# Redesigning a nanobody against a LAGLIDADG homing endonuclease domain

The target is a homing endonuclease LAGLIDADG domain-containing protein from Mycobacteriaceae.

Target sequence: MKEATEDFVRGLIHSDGCRVVANDRGVKSIRYHFTNHSEDILNLFTAALDWLGIPWTRSTKYVVSIYRKAATARLDEFIGPKV

Starting nanobody sequence: QVQLVESGGGSVQAGGSLRLSCAASGNVRSILMVGWFRQAPGKEREGVAALLISIGNTYYADSVKGRFTVSLDNAKNTVYLQMNSLKPEDTALYYCAAIEWLKGSTYQRNGRFKYWGQGTQVTVSA

Modelled complex:
Amino acid sequence: MKEATEDFVRGLIHSDGCRVVANDRGVKSIRYHFTNHSEDILNLFTAALDWLGIPWTRSTKYVVSIYRKAATARLDEFIGPKV
Amino acid sequence: QVQLVESGGGSVQAGGSLRLSCAASGNVRSILMVGWFRQAPGKEREGVAALLISIGNTYYADSVKGRFTVSLDNAKNTVYLQMNSLKPEDTALYYCAAIEWLKGSTYQRNGRFKYWGQGTQVTVSA
């Protein structure tokens, strides 16, 4: 996948996103959430995910979430800690 | 509804150039991103280049970086893929595809382009 697209996604997640550990009936899982009040920014974010082949969900009006195991693992490959 | 039609494919020798066109019709104002994909026989389809229409950001696969350029002609509702320094491994059926702007908080996406053209063949001989 293209490094510039990963850089774009990383920047957005570092600015307005978070990585959380969820507990589903004793099973730990990783989730990413990206929150923005701009529909345009949400669309740009999800288009970049679509290009990378990373599935997502609009969990609320302002939140895009990534919760599938393969998808969060893919994000973990390039997101890294905030600098 | 959006319809996409590719054109400009053909045969060229290695080192040559081609420009592919992706003409969009229908509800073209709804298009957020146009992507170019290719599929060689016996291989999986791969992304080549993409353009975010509204802000002009472009994305390229590493294998084509520096050789291919994507651009837009708003007046013709057409996205171009300029392919320079072509190699035999660029031989494939090339598709354009599009993602629409999404509205509403309850929409789900699975990370796939929704609209696809029928493809145009590019053949690069040694």
């Amino acid at each position: 996948m293209k490094e510039a697209t990963e850089d774009f996604v990383r920047g957005l997640i570092h600015s307005d996103g978070c990585r959380v550990v969820a507990n589903d009936r004793g099973v730990k899982s990783i989730r990413y959430h990206f929150t923005n009040h701009s529909e345009d920014i949400l669309n740009l974010f999800t288009a970049a995910l679509d290009w990378l082949g990373i599935p997502w969900t609009r969990s609320t009006k302002y939140v895009v979430s990534i919760y599938r195991k393969a998808a969060t693992a893919r994000l973990d490959e390039f997101i890294g800690p905030k600098v | 509804q959006v319809q996409l039609v590719e054109s400009g494919g053909g045969s060229v020798q290695a080192g040559g150039s081609l420009r592919l066109s992706c003409a969009a019709s229908g509800n073209v104002r709804s298009i957020l991103m146009v992507g170019w994909f290719r599929q060689a026989p016996g291989k999986e389809r791969e992304g080549v280049a993409a353009l975010l229409i509204s802000i002009g950001n472009t994305y390229y696969a590493d294998s084509v970086k520096g050789r291919f350029t994507v651009s837009l002609d708003n007046a013709k509702n057409t996205v171009y893929l300029q392919m320079n320094s072509l190699k035999p491994e660029d031989t494939a059926l090339y598709y354009c595809a599009a993602i629409e702007w999404l509205k509403g908080s309850t929409y789900q996406r699975n990370g796939r382009f929704k609209y696809w053209g029928q493809g145009t063949q590019v053949t690069v001989s040694a």

All structures and outcomes here are computed predictions, unverified by experiment.

## Mutant 1

The p.Leu32Asp + p.Tyr59Ala + p.Gly111Ser form is predicted to perform worse than the starting nanobody. Originally, Leu32 in CDR1 rests against target Asn43 and Ala47, Tyr59 in CDR2 covers target Thr5 and Trp51, and Gly111 in CDR3 only grazes the surface. The mutant cannot be placed reliably, so lost packing is just a plausible explanation.

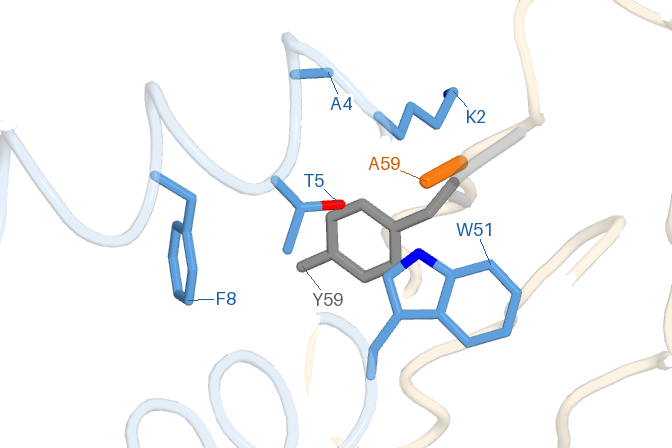
p.Tyr59Ala overlaid on the earlier pose, with the old side chain gray, the new one orange, and target residues, including Thr5 and Trp51, blue. Only one of the repeated predictions is pictured each time, with dashes for its possible hydrogen bonds; the text follows the consensus of the predictions, so the two can differ.

## Mutant 2

With p.Arg29Asp + p.Leu102Lys + p.Gln108Lys, the predicted interaction suffers. Arg29 in CDR1 has no consistent partner, and Gln108 in CDR3 only brushes target Trp56 and Thr57. Leu102, also in CDR3, lies against target Trp56 and hydrogen-bonds through its backbone to target Asn43. A charge there may be unwelcome, but the mutant's pose is too uncertain to tell.

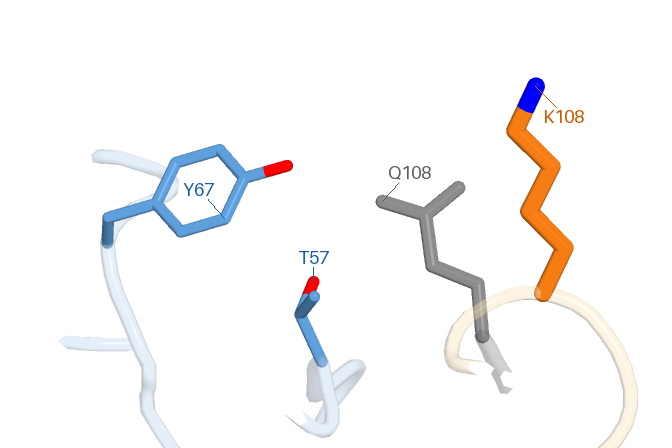
p.Gln108Lys overlaid on the earlier pose, near target Thr57 and Tyr67.

## Mutant 3

When p.Arg109Ala is modeled, the complex is essentially unaffected, so the starting design stays. This CDR3 arginine merely skims target Trp56, which suggests there is little to lose, although the alanine form has no dependable pose.

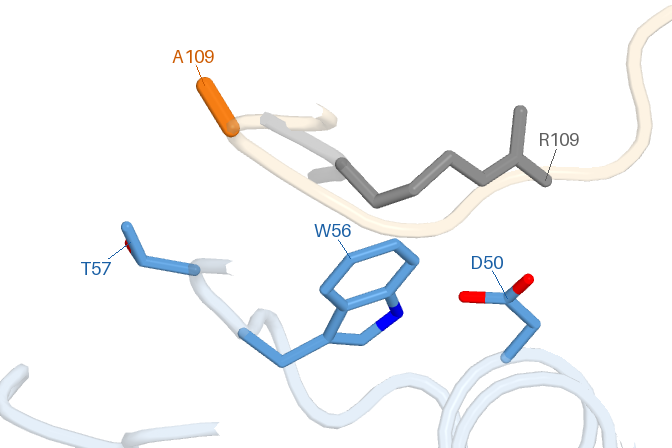
p.Arg109Ala with target Asp50, Trp56 and Thr57.

## Mutant 4

Against the target, the p.Trp101Met form is expected to do worse than the starting design. Trp101 in CDR3 lays its ring against target Asp40 and Asn43. A flexible methionine probably cannot replace that broad, rigid surface, though its own contacts are unresolved.

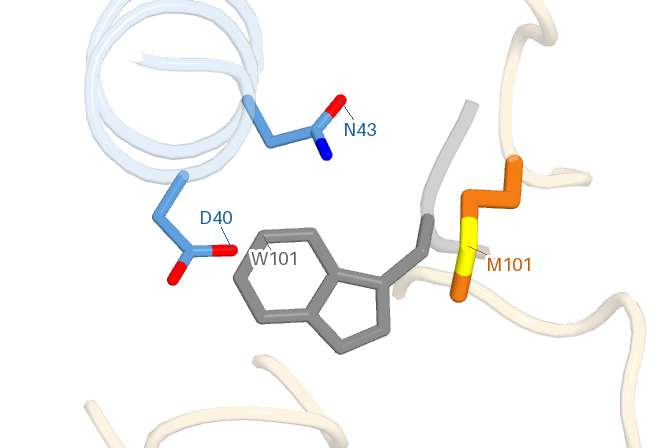
p.Trp101Met beside target Asp40 and Asn43.

## Mutant 5

The computed interaction between the target and the p.Leu102Val variant weakens, and no trustworthy pose emerges. Valine could in principle keep the backbone hydrogen bond to target Asn43. Being shorter and branched nearer the backbone, however, it may miss target Trp56 or reshape CDR3.

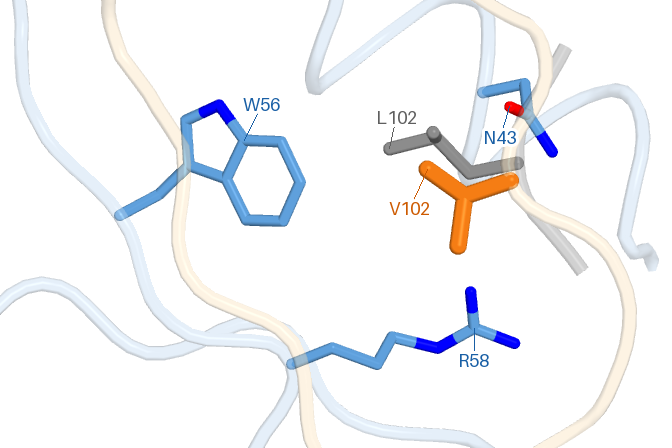
p.Leu102Val with target Asn43, Trp56 and Arg58.

## Mutant 6

When p.Ser54Ala + p.Asn57Gln + p.Tyr59Asp is modeled, the complex is greatly stabilized. This CDR2 mutant becomes the best design so far, and all three replacements carry forward.

Where Tyr59 simply leans on target Thr5 and Trp51, Asp59 hydrogen-bonds to both and to the target backbone at Ala4 and Thr5, while also touching target Lys2. A carboxylate suits the start of a helix like this one, where backbone NH groups lack partners. Gln57 reaches target Phe8, whereas Asn57 has no stable contact, and position 54 still only grazes target Leu44.

Elsewhere, binder Ile55 meets target Phe8, framework Asp62 hydrogen-bonds to the backbone of target Met1, and framework Lys65 forms a salt bridge with target Glu3. The aspartate network is an attractive explanation, but no replacement is tested alone.

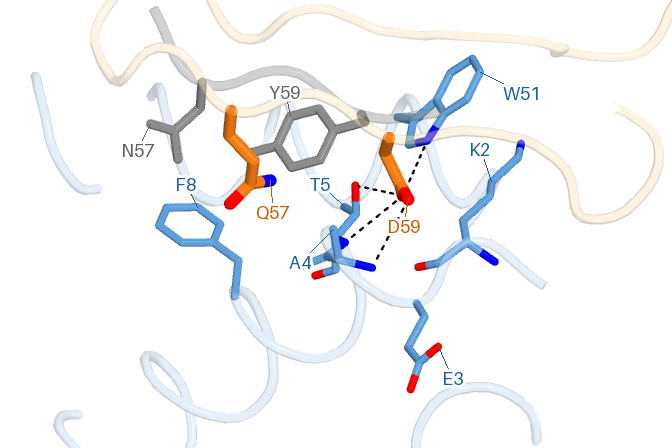
p.Tyr59Asp + p.Asn57Gln with target Lys2, Ala4, Thr5, Phe8 and Trp51.

## Mutant 7

The p.Leu52Arg form is predicted to perform far worse than the best design so far. Leu52 in CDR2 sits against target Leu44. Arginine instead touches and hydrogen-bonds to target Thr5. Binder Met33 loses target Trp51, although binder Tyr107 gains target Thr57. The new contacts apparently cannot pay for putting a charge into a hydrophobic patch.

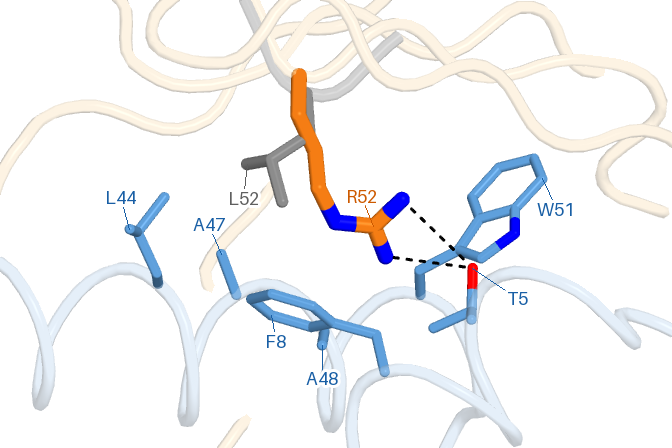
p.Leu52Arg among target Thr5, Phe8, Leu44 and Trp51.

## Mutant 8

With p.Leu32Tyr, the modeled interaction suffers badly. The CDR1 leucine fits against Asn43 and Ala47 on a target helix, where a tyrosine ring may be too bulky. There is no reliable mutant pose to check this against.

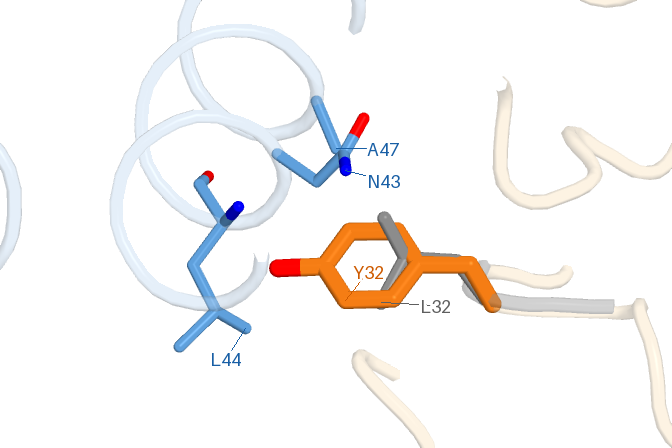
p.Leu32Tyr beside target Asn43, Leu44 and Ala47.

## Mutant 9

Modeling p.Ile99Leu + p.Trp101Ser + p.Ser105Glu, all in CDR3, gives a less stable complex. Leu99 keeps isoleucine's contacts with target Ala47 and Asp50. Ser101 only brushes target Asn43, giving up tryptophan's packing there and on target Asp40, and Glu105 loses serine's backbone hydrogen bond to target Arg58. Either loss could be responsible.

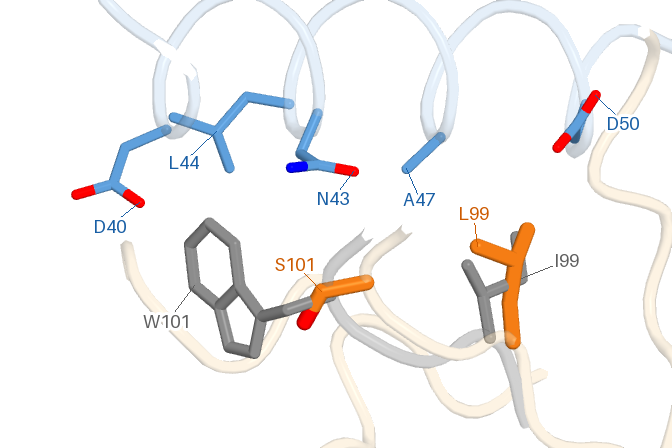
p.Ile99Leu + p.Trp101Ser with target Asp40, Asn43, Ala47 and Asp50.

## Mutant 10

Against the target, the p.Met33Ile + p.Ile99Leu + p.Gly111Leu form is expected to fare much worse than the best design so far. Beforehand, Met33 in CDR1 contacts target Ala47 and Trp51, Ile99 contacts target Ala47 and Asp50, and Gly111 skims target Asp50 and Trp56. Branching at 33 or bulk at 111 might spoil the fit, but the mutant's placement is too doubtful to say.

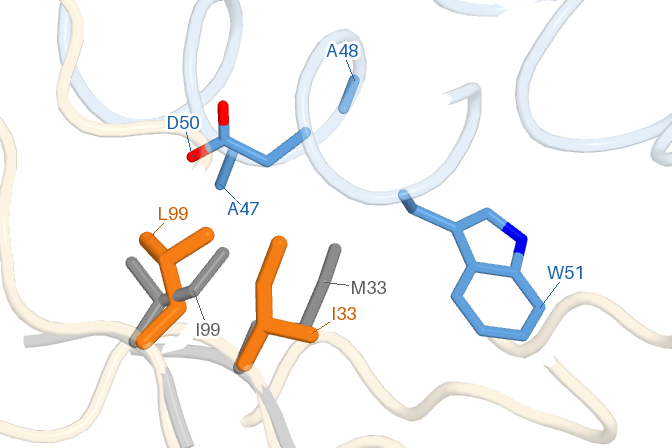
p.Met33Ile + p.Ile99Leu overlaid on the earlier pose, near target Ala47, Asp50 and Trp51.

## Mutant 11

The predicted interaction between the target and the p.Ile55Leu + p.Ile99Tyr + p.Trp101Phe variant deteriorates sharply. Yet Leu55 in CDR2 keeps target Phe8 and adds Leu44, while Tyr99 keeps its packing and adds a hydrogen bond to target Asp50. Binder Leu52 also gains target Phe8, and the Gly111 backbone bonds to target Asp50.

On the other side, Phe101 trades target Asp40 for Glu39, and binder Asp59 loses its hydrogen bond to target Trp51. Those changes may matter, but the contacts do not readily explain so large a drop.

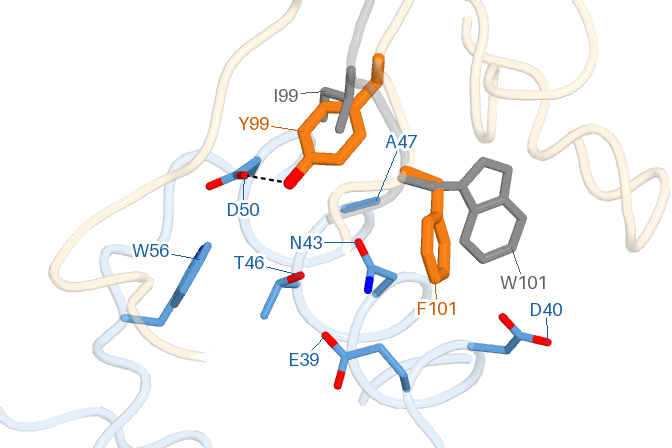
p.Ile99Tyr + p.Trp101Phe with target Glu39, Asp40, Asn43, Ala47 and Asp50.

## Mutant 12

When p.Leu52Met is modeled, the complex is stabilized, and the replacement joins the best design so far. Leucine reaches only target Leu44, while methionine spans target Phe8, Leu44 and Ala48. Given the arginine result, this patch seems to reward extra reach provided the side chain stays nonpolar.

In CDR3, the Gly111 backbone gains a hydrogen bond to target Asp50, and Arg112 gains one to the backbone of target Asn43. Binder Leu32 shifts from target Ala47 to Leu44, and binder Ile99 lets go of target Asp50.

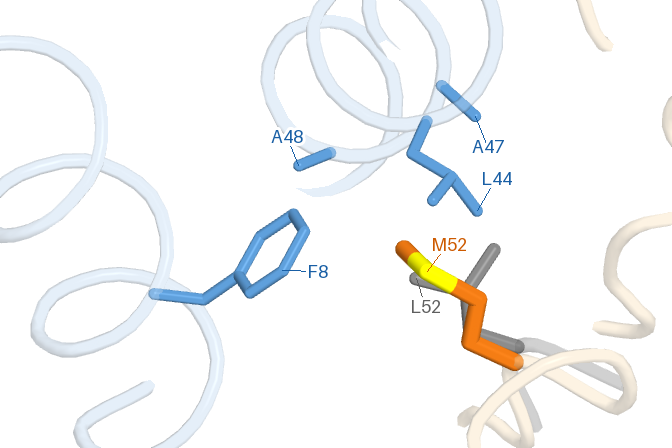
p.Leu52Met among target Phe8, Leu44, Ala47 and Ala48.

## Mutant 13

The p.Trp101Phe + p.Leu102Trp + p.Gln108Val form is predicted to perform worse than the best design so far. Trp102 adds packing against target Leu42, Asn43 and Arg58, plus hydrogen bonds to target Asn43 and Thr46, and binder Ile99 regains target Asp50.

However, Phe101 exchanges target Asp40 and Leu44 for Glu39. Val108 loses glutamine's backbone pairing with target Arg58 and most of its contact with target Trp56. Binder Arg112 also loses hydrogen bonds to target Asn43, Thr46 and Asp50, perhaps because the new tryptophan competes for some of the same partners.

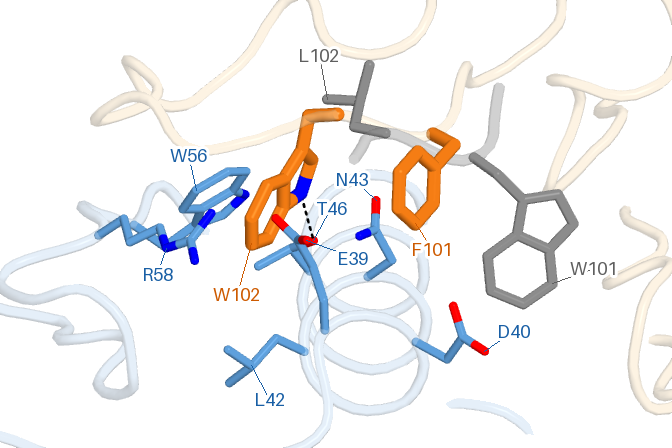
p.Leu102Trp + p.Trp101Phe with target Glu39, Asp40, Leu42, Asn43, Thr46 and Arg58.

## Mutant 14

With p.Arg109Ile, the computed interaction suffers. It removes a positive charge lying near target Arg68, but isoleucine only grazes target Trp56 and Thr57, and neighboring CDR3 contacts disappear. Gln108 loses its backbone pairing with target Arg58, Asn110 leaves target Pro55, and Arg112 loses its bond to the backbone of target Asn43. This loosening seems to outweigh both the charge relief and the return of binder Leu32 and Ile99 to target Ala47 and Asp50, respectively.

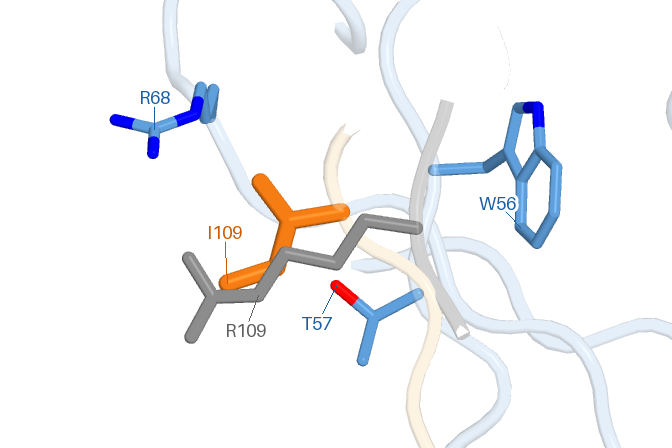
p.Arg109Ile near target Trp56, Thr57 and Arg68.

## Mutant 15

Modeling p.Asn110Ala leaves the complex about as stable as before, and the replacement is not kept. Alanine gives up packing against target Trp56 but preserves the backbone pairing with it and the contact with target Pro55. Binder Leu32 regains target Ala47. This CDR3 position probably works mainly through its backbone.

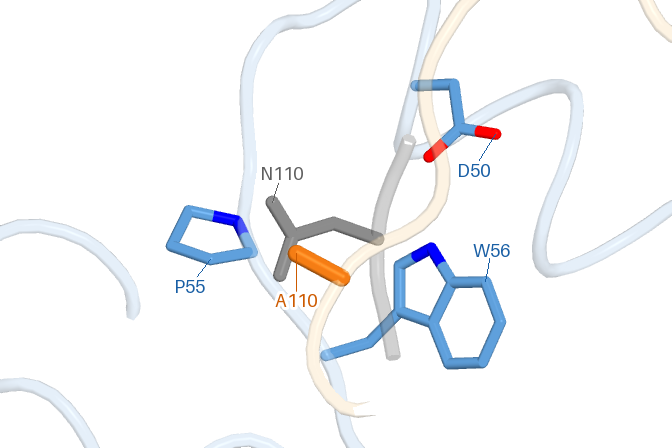
p.Asn110Ala with target Asp50, Pro55 and Trp56.

## Mutant 16

Against the target, the p.Tyr107Phe form is predicted to outperform the best design so far, and it is kept. The CDR3 tyrosine hardly reaches target Arg58 and Ser59, whereas phenylalanine nestles among target Glu39, Leu42, Asn43, Trp56 and Arg58. Without a hydroxyl to satisfy, the ring is presumably easier to bury.

Nearby, Arg109 gains contact with target Thr57 and Asn110 adds a hydrogen bond to the backbone of target Trp56, while Gln108 stops packing against that tryptophan. Binder Leu32 recovers target Ala47.

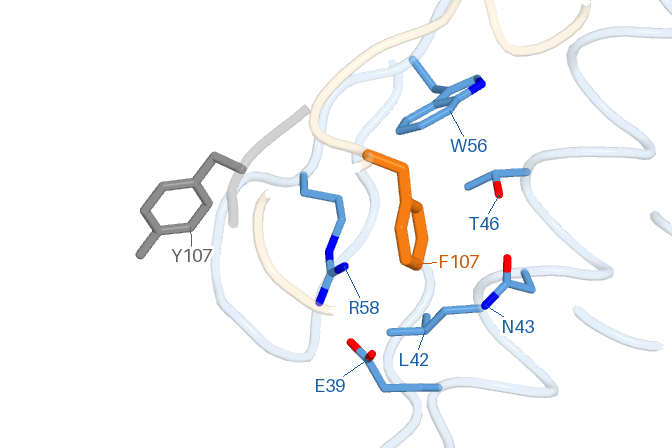
p.Tyr107Phe, with the old binder overlaid on the new pose, among target Glu39, Leu42, Asn43, Trp56 and Arg58.

## The resulting design

The best design overall carries p.Leu52Met + p.Ser54Ala + p.Asn57Gln + p.Tyr59Asp + p.Tyr107Phe. It is predicted to be far better than the start, with a confidently modeled interface.

Final sequence: QVQLVESGGGSVQAGGSLRLSCAASGNVRSILMVGWFRQAPGKEREGVAALMIAIGQTDYADSVKGRFTVSLDNAKNTVYLQMNSLKPEDTALYYCAAIEWLKGSTFQRNGRFKYWGQGTQVTVSA

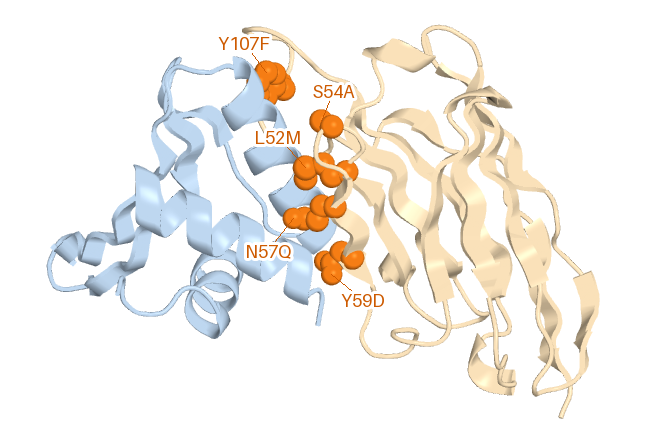
The whole final complex, with the target pale blue, the binder pale orange, and side chains that differ from the start as orange spheres.

## What this target wants from a binder

At the start of the target's first helix, the predictions favor binder Asp59 as a hydrogen-bond acceptor, together with Gln57 and Ala54, though the evidence covers only the trio. Framework Asp62 and Lys65 extend this polar contact.

Across target Phe8, Leu44, Ala47, Ala48 and Trp51, they favor nonpolar side chains: binder Leu32, Met33, Phe37, Met52, Ile55, Ile99 and Phe113. At position 52, flexible methionine does better than leucine.

In CDR3, they favor the broad ring of Trp101, leucine at 102 and a hydroxyl-free phenylalanine at 107. Binder positions 108 and 110 pair with the target backbone at Arg58 and Trp56, and Arg112 hydrogen-bonds to target Asn43, Thr46 and Asp50. Arginine is preferred to isoleucine at 109, although alanine is neutral there in the starting design.

The predictions argue against arginine at 52, tyrosine at 32, and smaller side chains at 101 or 102. They also caution against chasing new contacts at the expense of the existing hydrogen bonds around binder Asp59 and Arg112.